# Designing a minibinder against a LytTR-type DNA-binding domain from *Pseudomonas*

The target is a LytTR family transcriptional regulator DNA-binding domain-containing protein from *Pseudomonas*; domains of this family bind DNA to control bacterial genes. The binder is a 79-residue helical minibinder. Structures and changes in binding alike come from a computational model that scores predicted interfaces; nothing here is measured.

Target sequence: MELHRYSKNHRLKPEQVEASEFIIFWAEHKFVCGLDADGVEWLLVDGHTLKEILANTLGFVRIHRRMIVKVDAIDHLVARTPPGGSRETYCMVGERELQISRQCRSGVKAQYRLSVSTRRATTEKPA

Starting design: GIQEILRNWNPEHEFYARAALMSGTFKNGGVGADRDAVVRDAAEDFADPFEVDLSPSDREALEAKLRELLPEVLEAMAQ

In silico complex, binder last:
């Protein structure tokens, strides 16, 4: 899926990029933002929704209503229960701790486990 | 409100106005798009981050500002 990205410190010309260049997309107001693999944040100016991006881009999973994450960019999952609180589940993407909604947990866990299985197979394969 | 934003126009306003105009341009078929349609769509996208209501007079004032900026945006997108 082809996207156009824009940044405050760039000239007015938006840059054409593939959606696969990003590791996180999230909604801010009527705009969608993306984080690239270098940790740079961008505004997307195409007018697409997260739903449209998710439907047209492989390898992403929704973690809550306003955010989708590249599955291969998830380092690991963390679960904890704060004192007096309910269980909370997070995906770790670089230094970011991103909370996974209760409704999205099973889907994220399934996709993460498949991704890890593929990573382990690739690492153990003879060169 | 919109009138206060227009009086105190700052870099954040400029950023979202330009982004809204680009998005309106892409949604309406690119740099050859109907400028009235682009400006109309951009006004709605701009108002959302700043949580302002668009009365008819406020919309007119905002669209005038956006129309002022649009040629620079279209020129940049055509490069």

The site combines strand residues His4, Phe31 and Leu43 with loop residues Tyr6, Leu12, Lys13, Pro14, His29, Lys30, Val45, Asp46 and Gly47. It is therefore a greasy, partly aromatic surface with basic side chains around it and one acid, Asp46. In the starting model, the binder's helix 2 covers the middle, helix 3 reaches His29 and Lys30, and helix 4 lies near Lys13 and Pro14.

Each mutant below is built on the best design so far and compared with it.

## A19V/D48H

Ala19, on the binder's helix 2, packs against the target's Tyr6 and Phe31. Asp48, on helix 3, sits against His29 and Lys30, and its side chain hydrogen-bonds to the backbone of Lys30.

The mutant is inferior by the score, and the best design so far stands. Val19 actually gains contacts, adding Leu43 and Val45, while His48 keeps its packing but loses the hydrogen bond. Losing an acid beside Lys30 may be the cost, though the two substitutions are not separated.

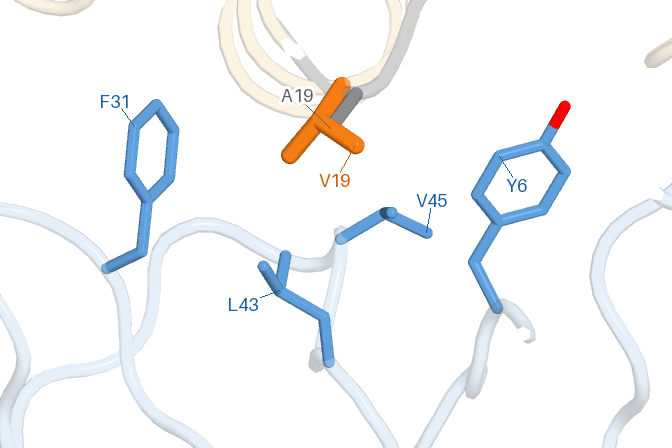
Close-up of A19V with target residues Tyr6, Phe31, Leu43 and Val45; the old side chain is gray, the new one orange and the target blue. Each close-up shows one of several predicted models, with close polar atoms joined by dashes; the text follows the consensus of the predictions, so the two can differ.

## A19K/P49S

Here Ala19 changes again, this time together with Pro49, a helix 3 residue that packs on the target's His29 and Phe31.

This mutant is predicted to be strongly deleterious and is not kept. The model no longer places the interface with confidence, so there are no new contacts to read. A long, charged lysine is probably a poor replacement for a small alanine facing Tyr6 and Phe31, but P49S may contribute too.

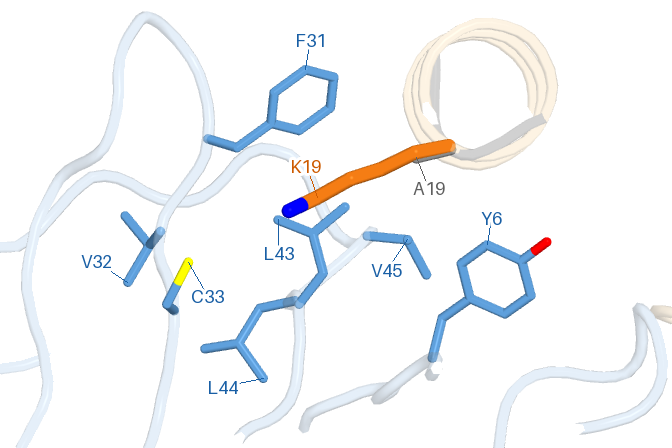
Close-up of A19K, laid onto the earlier design's pose, with target residues including Tyr6, Phe31, Leu43 and Val45.

## F26Y/D48K

Phe26, near the end of helix 2, packs on the target's His4, Val45 and Asp46. Asp48 still holds its place beside His29 and Lys30.

By the score the mutant is inferior, so neither substitution is carried forward. Tyr26 touches the same three residues as the phenylalanine did. Lys48 still packs on His29 and Lys30 but makes no hydrogen bond, and it probably sets one positive charge against another at Lys30.

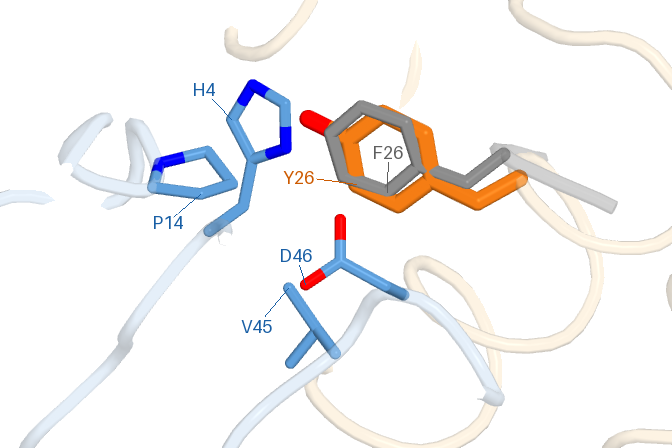
Close-up of F26Y with target residues His4, Pro14, Val45 and Asp46.

## E44K/E72S

Glu44 on helix 3 and Glu72 on helix 4 both lack a steady contact with the target. One substitution reverses a charge; the other removes one.

The pair is predicted to be neutral, and the best design so far is unchanged. Neither new side chain finds a steady partner on the target, which fits the lack of effect.

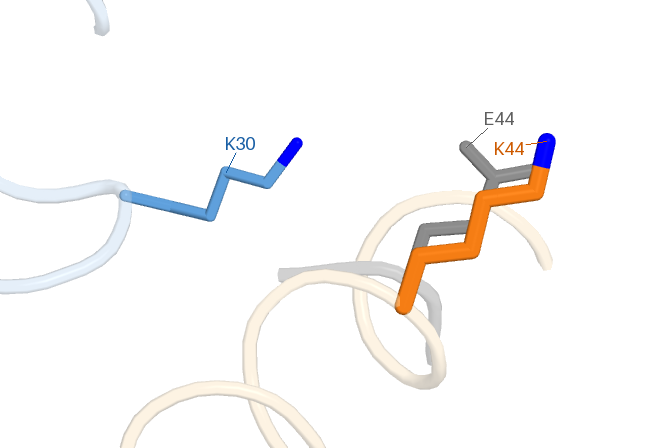
Close-up of E44K with the target's Lys30.

## S23D/E72D

Ser23, in the middle of helix 2, shares a backbone-to-backbone hydrogen bond with the target's Val45. Glu72 remains without a steady contact, and its substitution keeps the charge.

The result is inferior by the score, and the mutant is set aside. Asp23 packs on Val45, and its side chain gains a hydrogen bond to the backbone of Gly47, but the bond with Val45's backbone is gone. The new negative charge may also be unwelcome close to the target's Asp46.

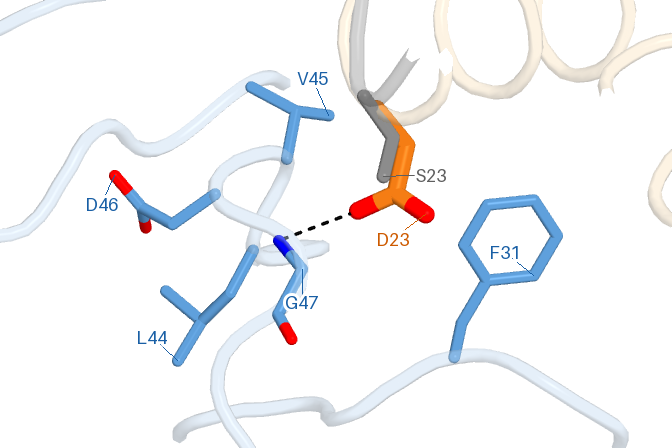
Close-up of S23D with target residues Phe31, Leu44, Val45, Asp46 and Gly47.

## S23W/A76Y

Both substitutions put a large aromatic ring where a small side chain was: at Ser23, against Val45, and at Ala76, a helix 4 residue that packs on the target's Lys13.

The mutant is predicted to be far worse, and the best design so far remains. No interface is modelled with confidence. Bulk is the likely problem, though the pair cannot show which ring does more harm.

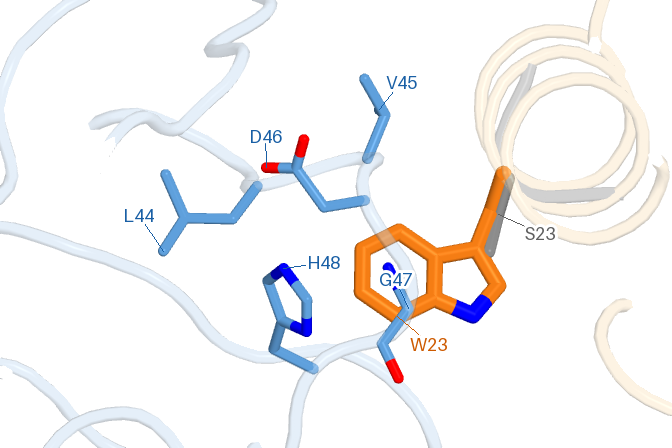
Close-up of S23W, laid onto the earlier design's pose, with target residues Leu44 to His48.

## F26Y/E44G

F26Y returns, now without any change at Asp48. Its partner replaces Glu44, which has no steady target contact, with glycine.

This time the prediction is neutral, and the best design so far stays as it is. Tyr26 keeps His4, Val45 and Asp46 and adds Pro14; Gly44 touches nothing steadily. An aromatic ring seems to be what position 26 needs, with or without the hydroxyl. That shifts suspicion for the earlier F26Y/D48K loss towards D48K.

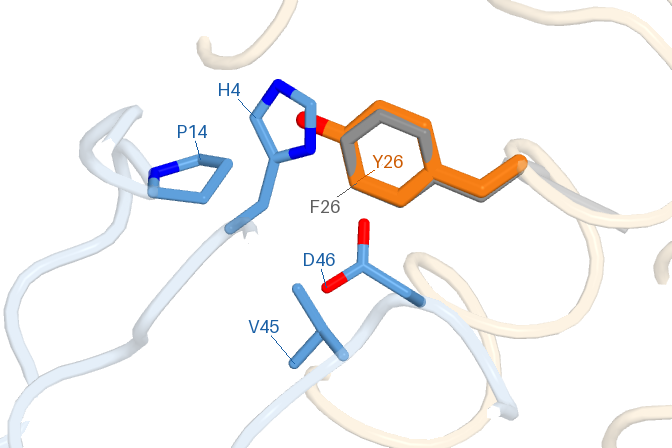
Close-up of F26Y with target residues His4, Pro14, Val45 and Asp46.

## F15Y/M77S

Phe15, on helix 2, packs on the target's Tyr6, Ser7, Lys8 and Leu43. Met77, on helix 4, covers Pro14.

The mutant is far inferior by the score and is dropped. Tyr15 keeps every contact of the phenylalanine, whereas Ser77 loses Pro14 and only grazes Lys13. Ala19 also loses Phe31, and Gln79 loses Lys13. The short, polar serine is the more likely culprit, since it cannot replace methionine's greasy reach.

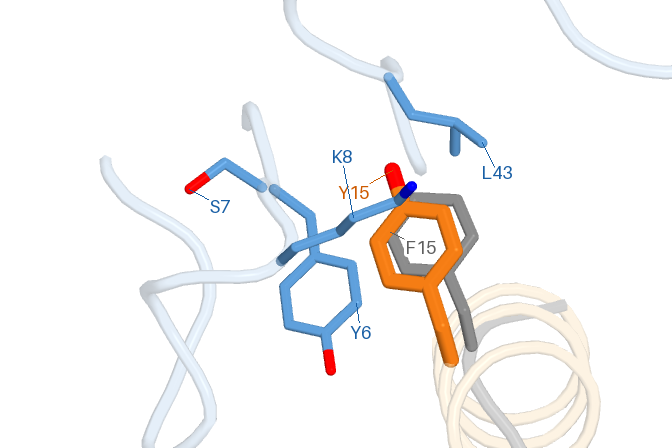
Close-up of F15Y with target residues Tyr6, Ser7, Lys8 and Leu43.

## R18H/P49V

Arg18, on helix 2, packs on the target's Tyr6, and Pro49 on His29 and Phe31.

This mutant is superior by the score and becomes the best design so far, so both substitutions are carried forward. His18 now packs on Leu12 instead of Tyr6, and Val49 keeps Phe31 but not His29. Nearby, the backbone of Asp48 gains a hydrogen bond to His29, and Glu51 packs there too, while Tyr16 loses Phe31. Swapping arginine for a less basic side chain may suit a region that includes the target's Arg11 and Lys13, but the credit belongs to the pair.

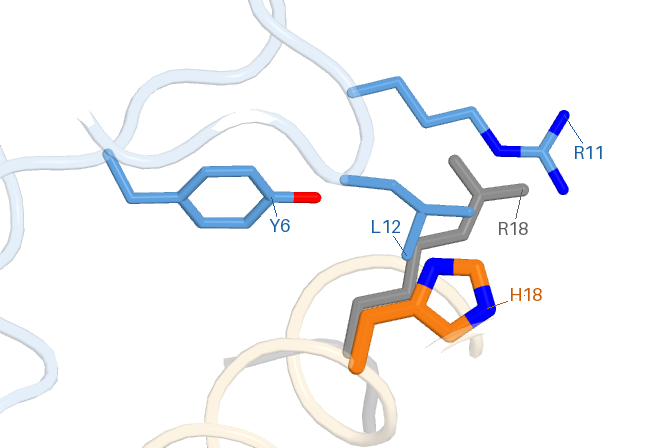
Close-up of R18H with target residues Tyr6, Arg11 and Leu12.

## I2V/M22I

Ile2, on helix 1, has no steady target contact. Met22, on helix 2, packs on the target's Tyr6, Leu12, Pro14 and Val45. Both substitutions stay hydrophobic.

Even so, the prediction is strongly deleterious, and the best design so far holds. The interface is no longer modelled with confidence, and nothing in the earlier contacts explains so large a drop.

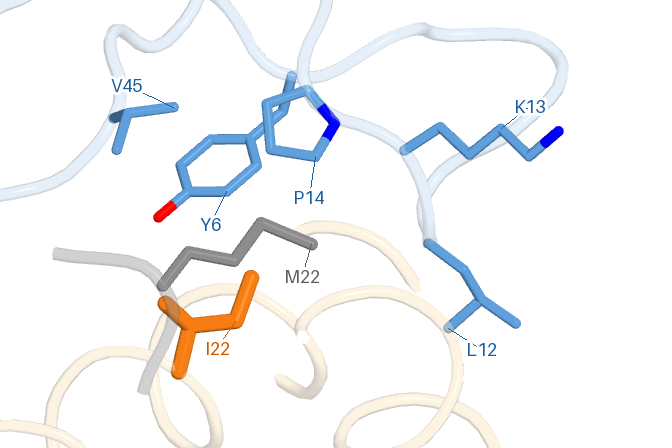
Close-up of M22I with target residues Tyr6, Leu12, Lys13, Pro14 and Val45.

## V49I/E72L

Val49 packs on the target's Phe31. Glu72, idle in the starting model, now packs on Leu12.

The mutant is inferior by the score, and neither substitution is kept. Ile49 regains His29 alongside Phe31, yet Leu72 makes only a glancing contact with Leu12. The looser fit at position 72 may matter more than the extra reach at 49, but the pair leaves that open.

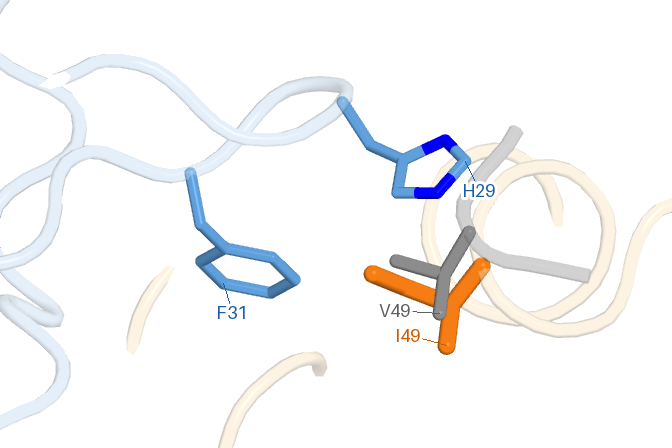
Close-up of V49I with target residues His29 and Phe31.

## E14A/M22I

M22I comes back with a different partner. Glu14, on helix 2, forms a salt bridge with the target's Arg11, which alanine cannot make.

The mutant is superior by the score and becomes the best design so far, carrying both substitutions forward. Ala14 has no steady contact, and Ile22 keeps Tyr6, Pro14 and Val45 while giving up Leu12. The contacts, fewer than before, do not explain the gain. They do show that M22I can sit in a favorable design, which makes I2V the likelier source of the earlier loss.

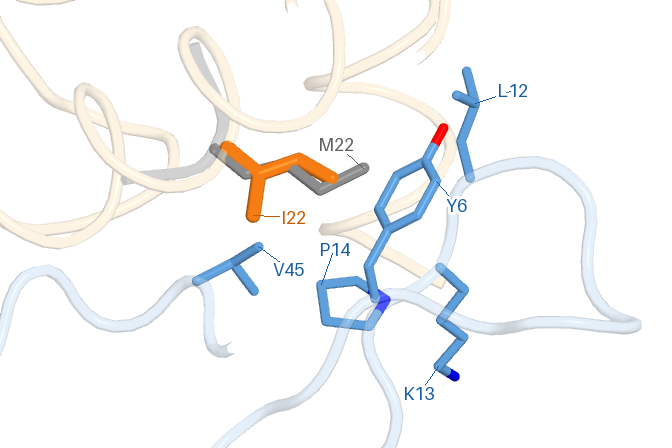
Close-up of M22I with target residues Tyr6, Leu12, Lys13, Pro14 and Val45.

## E72L/V73T

Glu72 packs on the target's Leu12, and its helix 4 neighbor Val73 just reaches the same residue.

The outcome is inferior by the score, leaving the best design so far in place. Leu72 again makes only marginal contact with Leu12, and Thr73 makes none that lasts. The weakened hold on Leu12 is a plausible reason, shared between the two substitutions.

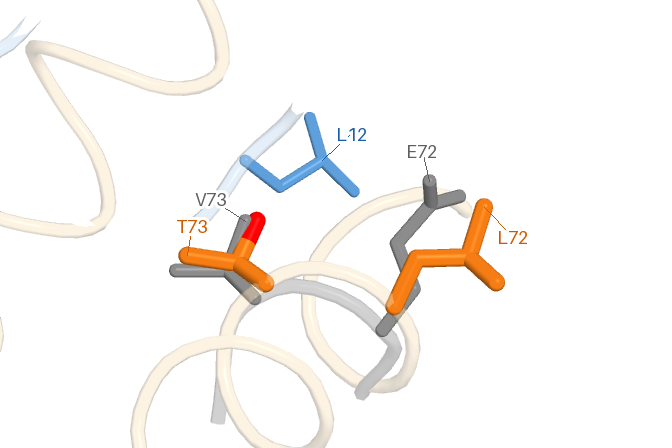
Close-up of E72L and V73T with the target's Leu12.

## H18M/D48S

His18 packs on the target's Leu12. Asp48 packs on His29 and Lys30, with a backbone hydrogen bond to His29 and a side-chain hydrogen bond to the backbone of Lys30.

The mutant is predicted to be far worse and is rejected, with no confidently placed interface. Serine is smaller than aspartate and lacks its charge, a likely handicap beside Lys30; the share owed to H18M is unknown.

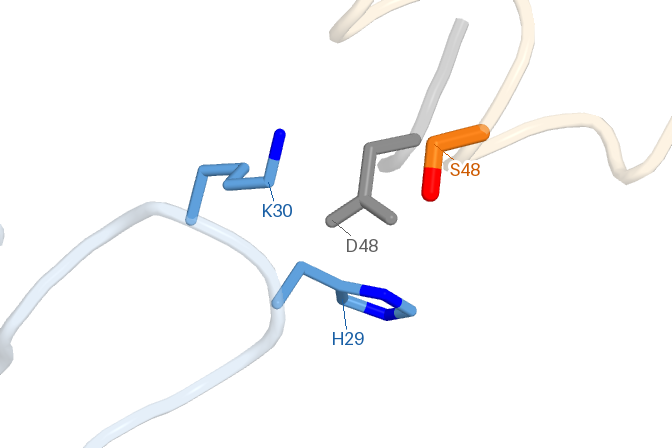
Close-up of D48S, laid onto the earlier design's pose, with target residues His29 and Lys30.

## S23V/K27Q

Ser23 packs on the target's Val45, and Lys27, one helical turn along, packs on Gly47.

This combination is strongly deleterious by prediction, and the best design so far survives it. The model again finds no confident interface. Valine is only modestly larger than serine and should tolerate Val45, so the contacts do not account for the size of the loss.

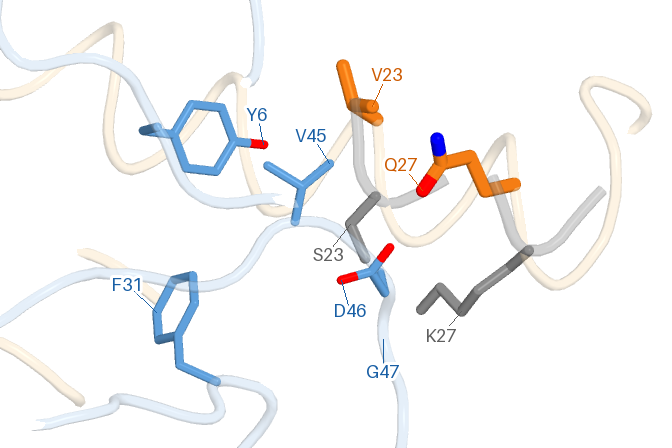
Close-up of S23V and K27Q with target residues Tyr6, Phe31, Val45, Asp46 and Gly47.

## H18F/D48T

The same two positions as in H18M/D48S change once more, now to phenylalanine against Leu12 and threonine beside His29 and Lys30.

Far inferior by the score, the mutant is not kept, and its interface cannot be placed with confidence. Like serine, threonine lacks aspartate's negative charge, which may again be what Lys30 misses.

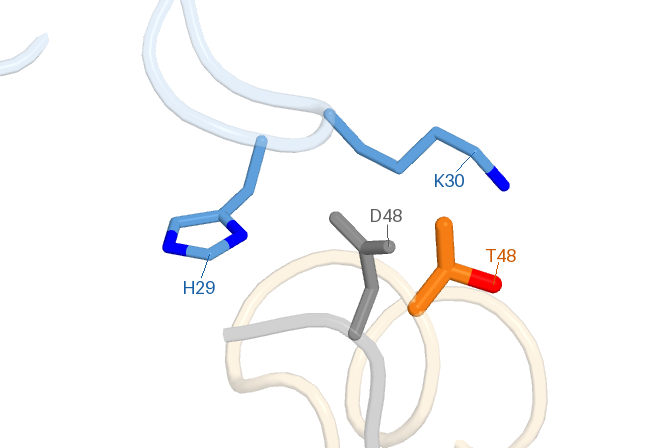
Close-up of D48T, laid onto the earlier design's pose, with target residues His29 and Lys30.

## The final design

The overall best is the E14A/M22I mutant, which also carries R18H/P49V. It is predicted to be far superior to the starting design, with a confidently modelled interface.

Final design: GIQEILRNWNPEHAFYAHAALISGTFKNGGVGADRDAVVRDAAEDFADVFEVDLSPSDREALEAKLRELLPEVLEAMAQ

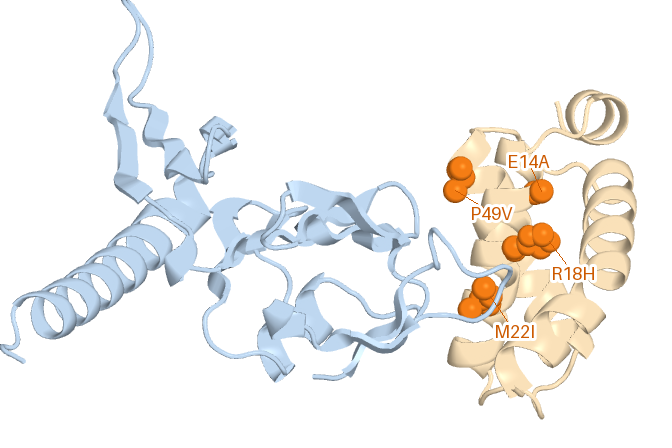
The whole final complex, with the target pale blue, the binder pale orange and the side chains that differ from the start as orange spheres.

## What this target wants from a binder

The predictions favor a greasy helix 2 over the center of the site. Position 15 packs an aromatic ring on Tyr6 and Leu43. Position 26 wants an aromatic ring near His4, Pro14 and Val45, where tyrosine appears as good as phenylalanine. Position 22 suits a medium-sized hydrophobic side chain, and isoleucine is part of the best design. Small residues look safest at 19 and 23: every replacement tried there sits in a losing mutant, though always with a partner.

On helix 3, the predictions favor keeping Asp48 beside His29 and Lys30. Histidine, lysine, serine and threonine all appear in losing mutants, never alone, but together they point towards an acid. Valine at 49, against Phe31, belongs to the best design.

Near Leu12, histidine at 18 and glutamate at 72 are the choices to keep. Leucine at 72 loosens that contact both times it appears. On helix 4, a greasy residue at 77 is expected to help cover Pro14, and a small one at 76 avoids crowding.

What to avoid, then, is bulk or charge at 19 and 23, and loss of the acid at 48. Contact counting is also a poor guide here: A19V gains neighbors in a losing mutant, while E14A gives up a salt bridge in a winning one.